The target is an RNA-binding protein from the archaeal class Thermoprotei, possibly a single domain of a larger protein. The site in question is a patch of beta strands and their neighbouring loops.

Target sequence: MCESKAILIKNNTEETLLNDVILLEKEGPKYVLYNIEGKKLVLSEEYTLVKIDFLKHTIFFAGHVK

Starting binder, an antibody Fv: VH: EVQLLESGGGLVQPGGSLRLSCAASGFTSSLIRMSWVRQAPGKGLELVSDIQSKVAGYATYYSDSVKDRFTISRDDSKNTLYLQMNSLRAEDTAVYYCTVDDPNTPEYWGQGTLVTVSS VL: DIQLTQSPSSLSASVGDRVTITCRASQSLKKGFINLLHWYQQKPGKAPKLLIYRASTLQSGVPSRFSGSGSGTDFTLTISSLQPEDFATYYCQHSLGDSFTFGGGTKVEIK

The strands contribute E15 to N19, I22, L23, E25, Y34, N35 and G38 to L43, while the loops add I36, E37, S44 and Y47. Target residues carry no prefix here, and the binder's heavy and light chains are marked H: and L:. Numbering runs sequentially along each chain and follows no antibody scheme.

Every structure and outcome below is a computer prediction, with nothing measured at the bench. Each variant is built on the best design so far, called the reference, and compared with it.

## Variant 1: H:V55Q

Basically, H:V55Q pushes predicted binding sharply downward. In the reference, this CDR-H2 valine nestles against L43 and Y47 while its backbone hydrogen bonds with S44. With glutamine, the model finds no convincing way to dock the binder, so there are no new contacts to inspect. A reasonable inference is that this greasy spot suits a compact, nonpolar side chain better than a long, polar one. The valine stays.

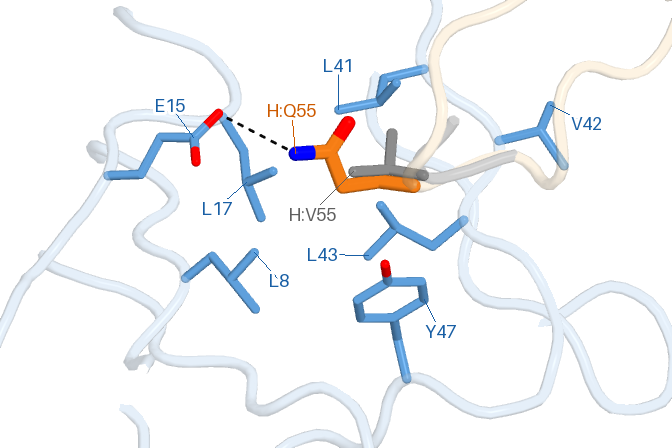
H:V55Q near target residues including L41, L43 and Y47, with the old side chain in gray, the new one in orange and the target's residues in blue. Each close-up shows one of several predicted models, with close polar atoms joined by dashes; some don't hold up in repeat predictions, and the text doesn't count them.

## Variant 2: H:V55R and L:I34V

The variant with H:V55R and L:I34V, modelled in complex with the target, is seemingly a weaker binder. Its placement is uncertain too. Arginine brings a long, charged side chain to the spot beside L43 and Y47, while valine shortens the CDR-L1 residue that leans on I22. Trouble at H:55 would fit the glutamine result, but the two effects cannot be separated. Neither mutation is kept.

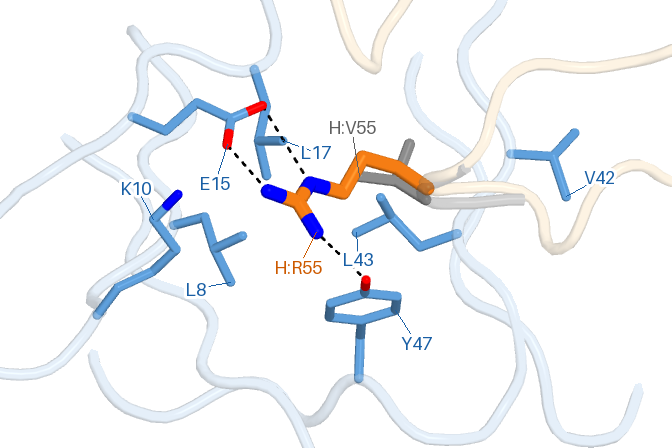
H:V55R, with nearby target residues including L17, V42, L43 and Y47.

## Variant 3: H:P106D

With H:P106D in place, the binder is predicted to outperform the reference. The contacts do little to explain this. Proline and aspartate both only graze K39 from CDR-H3, and the neighbouring H:T105 actually loses its backbone hydrogen bond to that lysine. Extra negative charge near K39 may help, as may freeing the loop from proline's rigid ring. This variant becomes the reference.

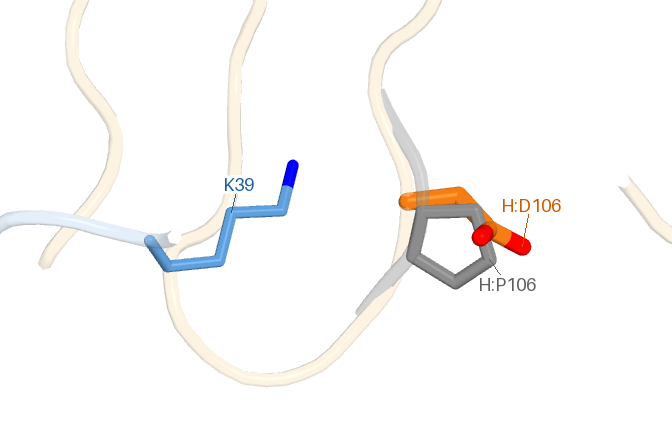
H:P106D and the target's K39.

## Variant 4: L:K31N

Summary for L:K31N: a large predicted setback. This CDR-L1 lysine does two jobs, laying its hydrocarbon stem along L23 and Y34 and forming a salt bridge with E25 at its tip. The asparagine variant yields no reliable complex. Being short and neutral, asparagine can presumably supply neither the reach nor the charge, so the lysine is retained.

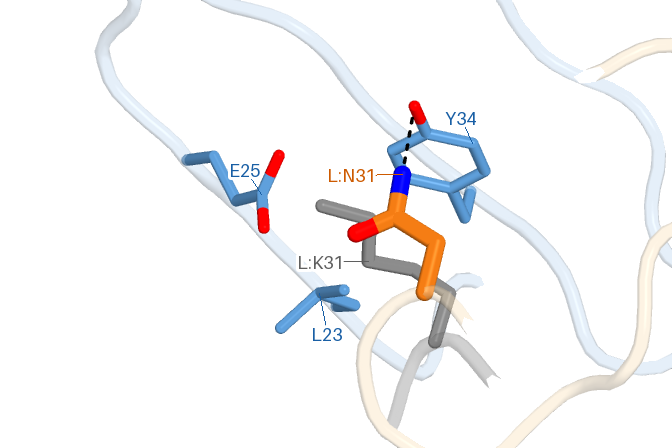
L:K31N beside the target's L23, E25 and Y34.

## Variant 5: H:L31D and H:T105I

The variant carrying H:L31D and H:T105I is expected to bind far less strongly than the reference. H:L31, in CDR-H1, makes a hydrophobic contact with L17, whereas H:T105 only skims K39. The mutant cannot be docked with confidence. Pressing a carboxylate against leucine is the more obvious chemical problem, since the charge would give up water and gain no partner, but the isoleucine may share the blame. Both mutations are dropped.

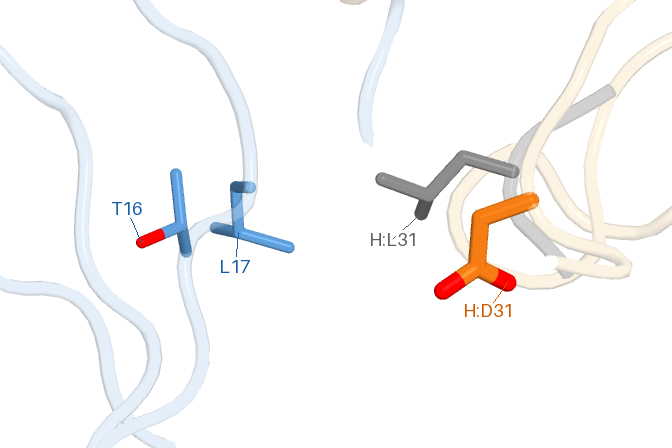
H:L31D next to the target's T16 and L17.

## Variant 6: H:G57K and L:L36Y

Together, H:G57K and L:L36Y leave predicted binding about where it was. Where glycine hardly reached S44, the CDR-H2 lysine lies against S44 and E46 and forms a salt bridge with E45. The CDR-L1 tyrosine keeps leucine's contacts with Y34 and G38, extends to K39 and hydrogen bonds to the backbone of N35.

Elsewhere, L:L96 gains a backbone hydrogen bond to K40, but the framework residue L:Y53 loses its hydrogen bond and packing with E37. The gains and losses may cancel, and a busier interface need not be a better one. The reference stands.

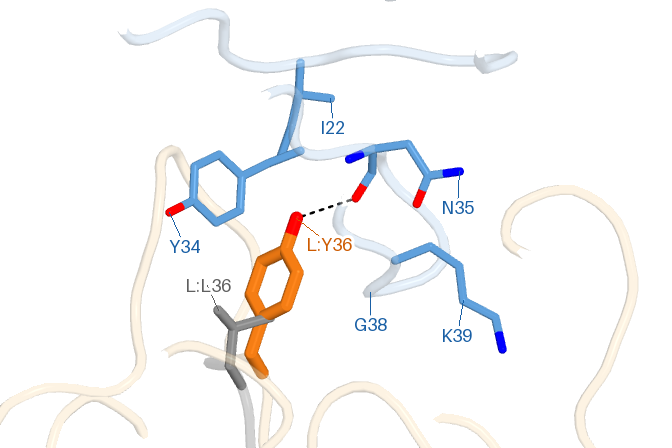
L:L36Y among the target's I22, Y34, N35, G38 and K39.

## Variant 7: L:G97S

Basically, L:G97S moves predicted binding neither up nor down. The CDR-L3 glycine hydrogen bonds to K40 through its backbone, while serine makes only glancing contact. That bond appears to be dispensable, perhaps because water readily satisfies a lysine side chain instead. With nothing gained, the glycine stays.

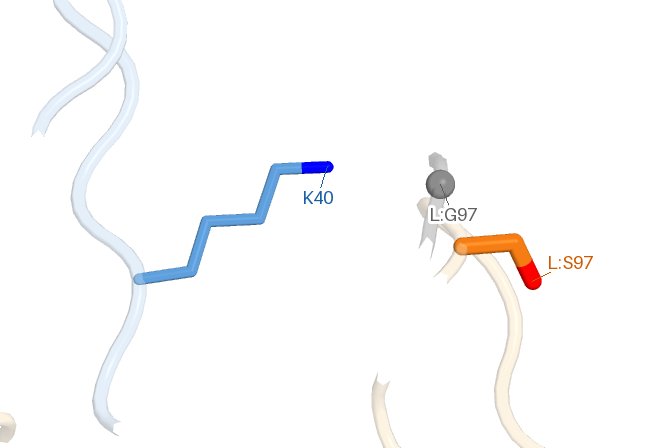
L:G97S and the target's K40.

## Variant 8: H:A56F and L:F33V

Modelled with the target, the variant combining H:A56F and L:F33V looks like a much weaker binder. In the reference, the small CDR-H2 alanine sits against V42, and the CDR-L1 phenylalanine covers I22 and I36. No trustworthy complex emerges for the mutant. A ring at H:56 could crowd the target's strand, and valine at L:33 could leave hydrophobic surface uncovered. Either or both might be responsible, and neither is carried forward.

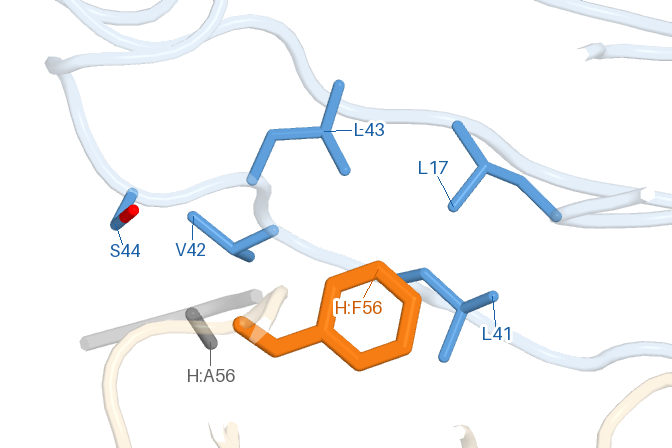
H:A56F with the target's L17, L41, V42, L43 and S44.

## Variant 9: H:T105R

With H:T105R in place, the binder roughly matches the reference in predicted binding. Threonine is at the fringe of K39, and the arginine variant restores the backbone hydrogen bond to it. The long side chain finds no partner of its own, which suggests there is room here but little for it to grip. Since losing that bond earlier accompanied a gain, it seems to count for little. The reference is unchanged.

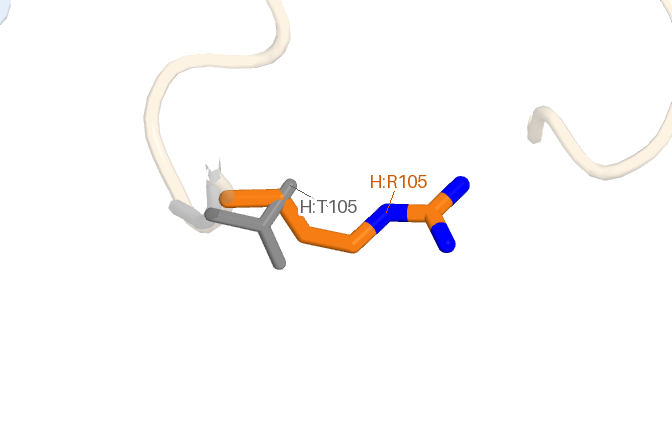
H:T105R, with no target residue close enough to be drawn.

## Variant 10: H:D102S and H:D106G

Summary for H:D102S with H:D106G: a predicted setback. Both CDR-H3 aspartates have only marginal contact with K39, yet without them the model cannot settle on a binding arrangement. Removing their negative charges may weaken a longer-range attraction to the lysine, and glycine may make the loop too floppy. Both ideas are compatible with the earlier gain from H:P106D, though this pair cannot distinguish them. The aspartates remain.

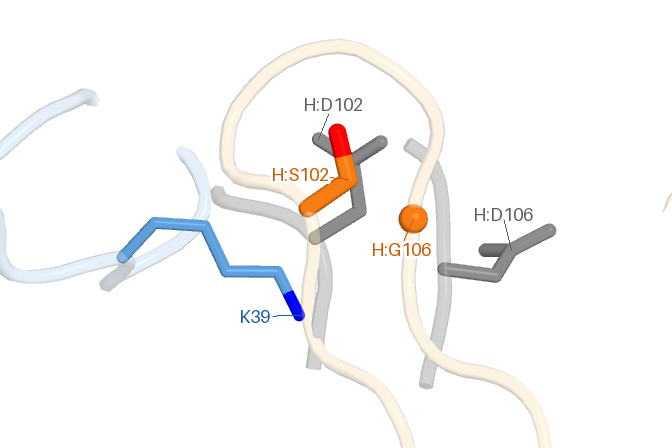
H:D106G and H:D102S around the target's K39.

## Variant 11: H:T105S and L:G32L

The variant with H:T105S and L:G32L is expected to bind more strongly than the reference. Serine, like threonine, only brushes K39. The clearer change is in CDR-L1, where a glycine that scarcely met L23 becomes a leucine resting against I22. Meanwhile H:P103 gains a backbone hydrogen bond to N35, and L:Y53 loses some packing with E37.

Covering more of the hydrophobic I22 is a plausible source of the gain, although neither mutation is tested alone. Both enter the new reference.

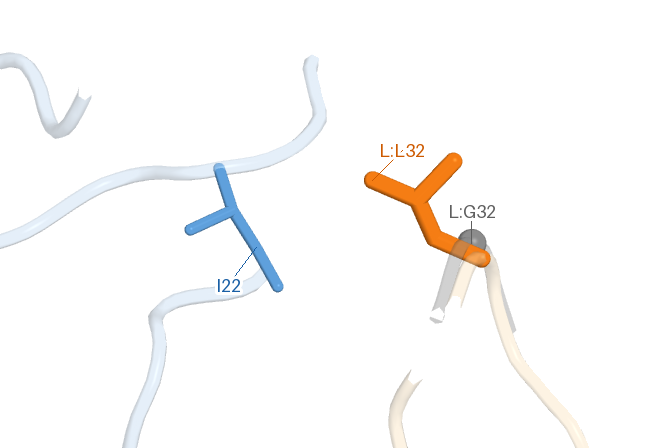
L:G32L beside the target's I22.

## Variant 12: H:Q52D

H:Q52D strengthens predicted binding to the target. This CDR-H2 position lies at the very edge of V42 both before and after, so direct contacts offer no explanation. Aspartate might help shape the loop that presents H:V55 and H:A56, but that is conjecture. The mutation is carried forward.

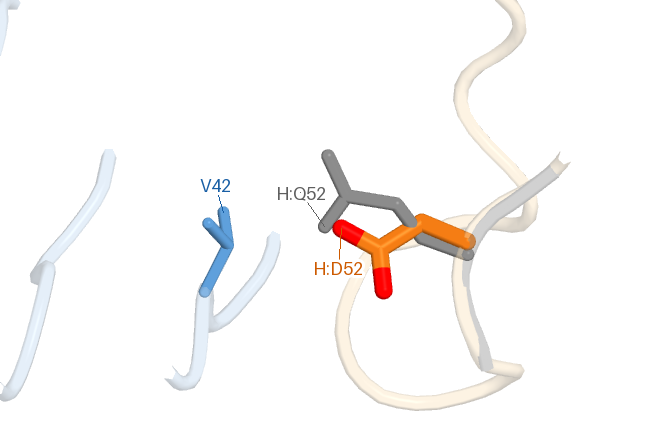
H:Q52D and the target's V42.

## Variant 13: L:D98N

Basically, L:D98N leaves predicted binding level. The CDR-L3 aspartate forms a salt bridge with K40, but it also sits near the like charge of E27. Asparagine gives up both interactions and keeps only a faint contact with K40. Attraction and repulsion may have been offsetting each other, or both may be weak. The reference keeps its aspartate.

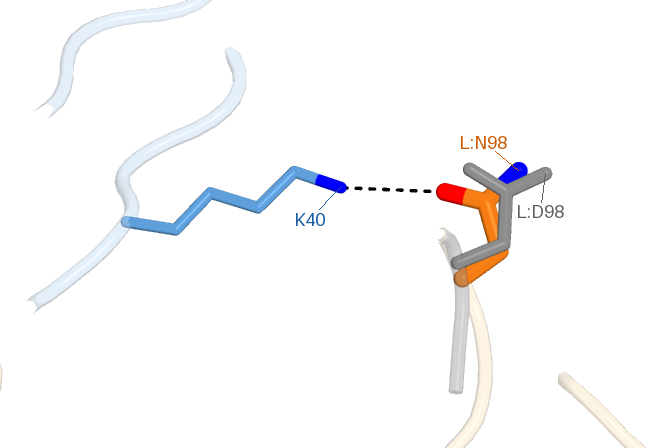
L:D98N near the target's K40.

## Variant 14: H:E107I and L:R54K

In the modelled complex, the variant with H:E107I and L:R54K appears to be a stronger binder. In CDR-L2, arginine hydrogen bonds to the backbone of I36 and lies against E37. Lysine preserves both contacts, adds packing with G38 and forms a salt bridge with E37. In CDR-H3, glutamate and isoleucine alike have little contact with K39.

The lysine's closer fit to this acidic loop is the visible explanation, but a contribution from the isoleucine cannot be excluded. Both mutations join the reference.

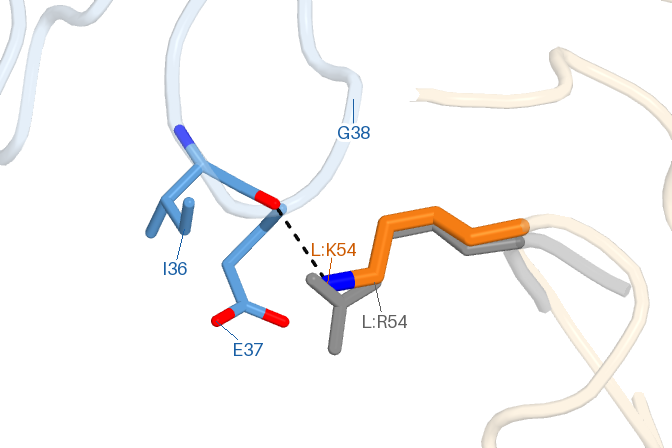
L:R54K alongside the target's I36, E37 and G38.

## Variant 15: H:N104D

With H:N104D in place, the binder is predicted to underperform the reference. This CDR-H3 asparagine hydrogen bonds to the backbone of L17 and N19, bonds to the N19 side chain and nestles against L18. Aspartate retains only a light touch on L18 and N19.

The two side chains have almost the same shape, but asparagine's amide can donate hydrogen bonds as well as accept them, while a carboxylate can only accept. That difference, along with the cost of burying a charge, probably undoes the network. The asparagine stays.

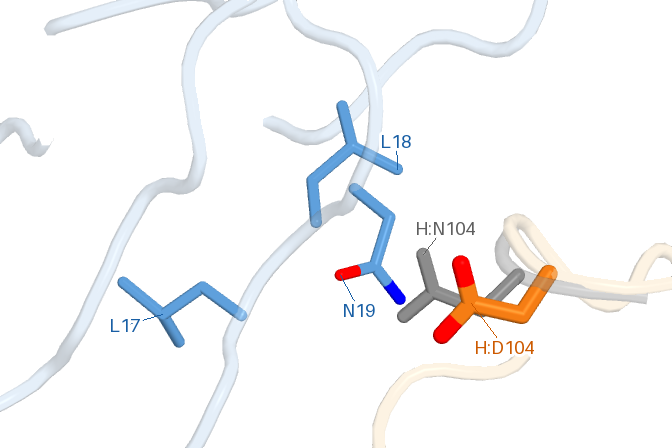
H:N104D with the target's L17, L18 and N19.

## Variant 16: H:P103I

Summary for H:P103I: a setback for predicted binding. The CDR-H3 proline lightly contacts L18, N35 and the stretch from K39 to L41. Isoleucine presses more firmly against L18 and L41, but CDR-H2 loses ground. H:V55 no longer meets L41, and H:A56 loses both its packing and its backbone hydrogen bond with V42. The bulkier residue seems to win its own contacts by displacing more useful ones, so the proline is kept.

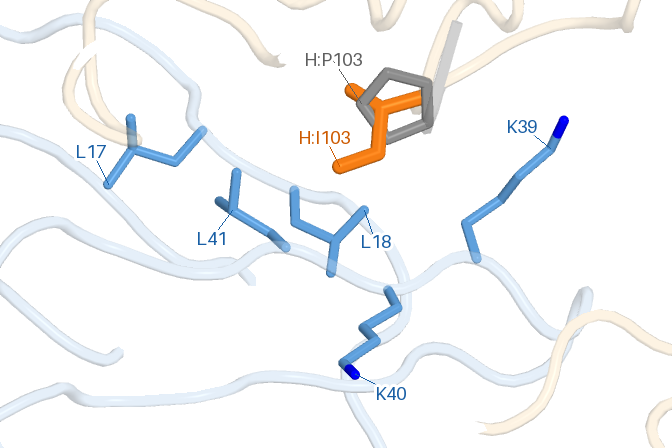
H:P103I among the target's L17, L18, K39, K40 and L41.

## Variant 17: L:D98P

The L:D98P variant is expected to bind about as strongly as the reference. In the current reference, the aspartate's salt bridge has already faded to a passing contact with K40, and proline is similarly remote. Together with the asparagine result, this suggests that the position contributes little. The mutation is not adopted.

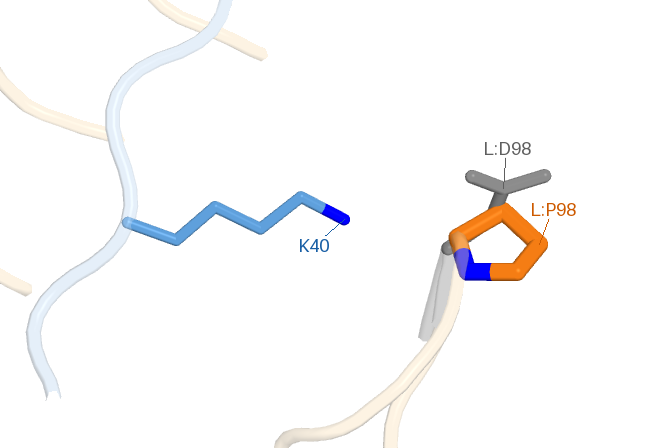
L:D98P and the target's K40.

## Variant 18: L:I34L

L:I34L leaves predicted binding essentially unchanged. Isoleucine contacts both I22 and I36, while leucine holds on to I22 alone. A hydrophobic side chain of the same size seems sufficient here, even with different branching. The reference stays as it is.

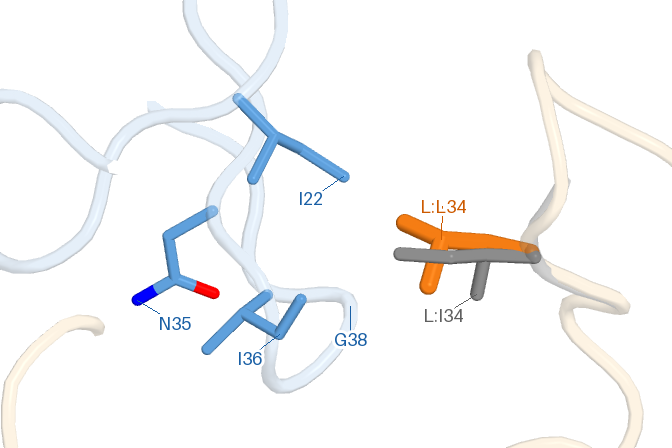
L:I34L near the target's I22, N35, I36 and G38.

## The final design

The best design overall is variant 14, which carries H:Q52D, H:T105S, H:P106D, H:E107I, L:G32L and L:R54K. It is predicted to bind far better than the starting antibody, and its interface is modelled with confidence.

Final sequence: VH: EVQLLESGGGLVQPGGSLRLSCAASGFTSSLIRMSWVRQAPGKGLELVSDIDSKVAGYATYYSDSVKDRFTISRDDSKNTLYLQMNSLRAEDTAVYYCTVDDPNSDIYWGQGTLVTVSS VL: DIQLTQSPSSLSASVGDRVTITCRASQSLKKLFINLLHWYQQKPGKAPKLLIYKASTLQSGVPSRFSGSGSGTDFTLTISSLQPEDFATYYCQHSLGDSFTFGGGTKVEIK

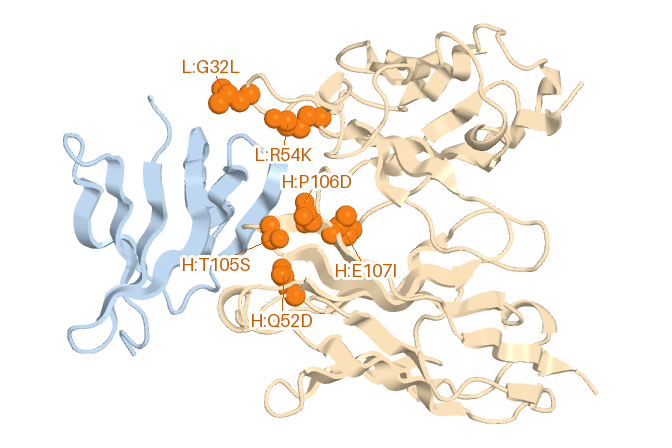
The whole final complex, with the target in pale blue, the binder in pale orange and the side chains that differ from the start as orange spheres.

## What this target wants

On the heavy chain, the predictions favor a compact hydrophobic residue at H:55, against L41, L43 and Y47, with its backbone bonded to S44. They also favor the amide of H:N104 beside L17 to N19, and proline over a bulkier isoleucine at H:103. H:D101 forms a salt bridge with K39 in both the starting and final models, though it is never varied. Aspartates at H:52 and H:106 are preferred for reasons the contacts leave open.

On the light chain, the predictions favor a long, positive side chain at L:31, reaching past L23 and Y34 to E25. The best design also covers I22 with hydrophobic residues at L:32 to L:34 and pairs L:K54 with E37, though the mutations at L:32 and L:54 are only tested alongside others. L:97, L:98 and H:105 appear more forgiving.

The changes to avoid are long polar residues at H:55, a short neutral one at L:31 and a carboxylate at H:104. Paired mutations also counsel caution about charge at H:31, bulk at H:56, shrinking L:33 and stripping the aspartates from CDR-H3. Above all, the predictions favor keeping the existing anchors seated over adding contacts that disturb them.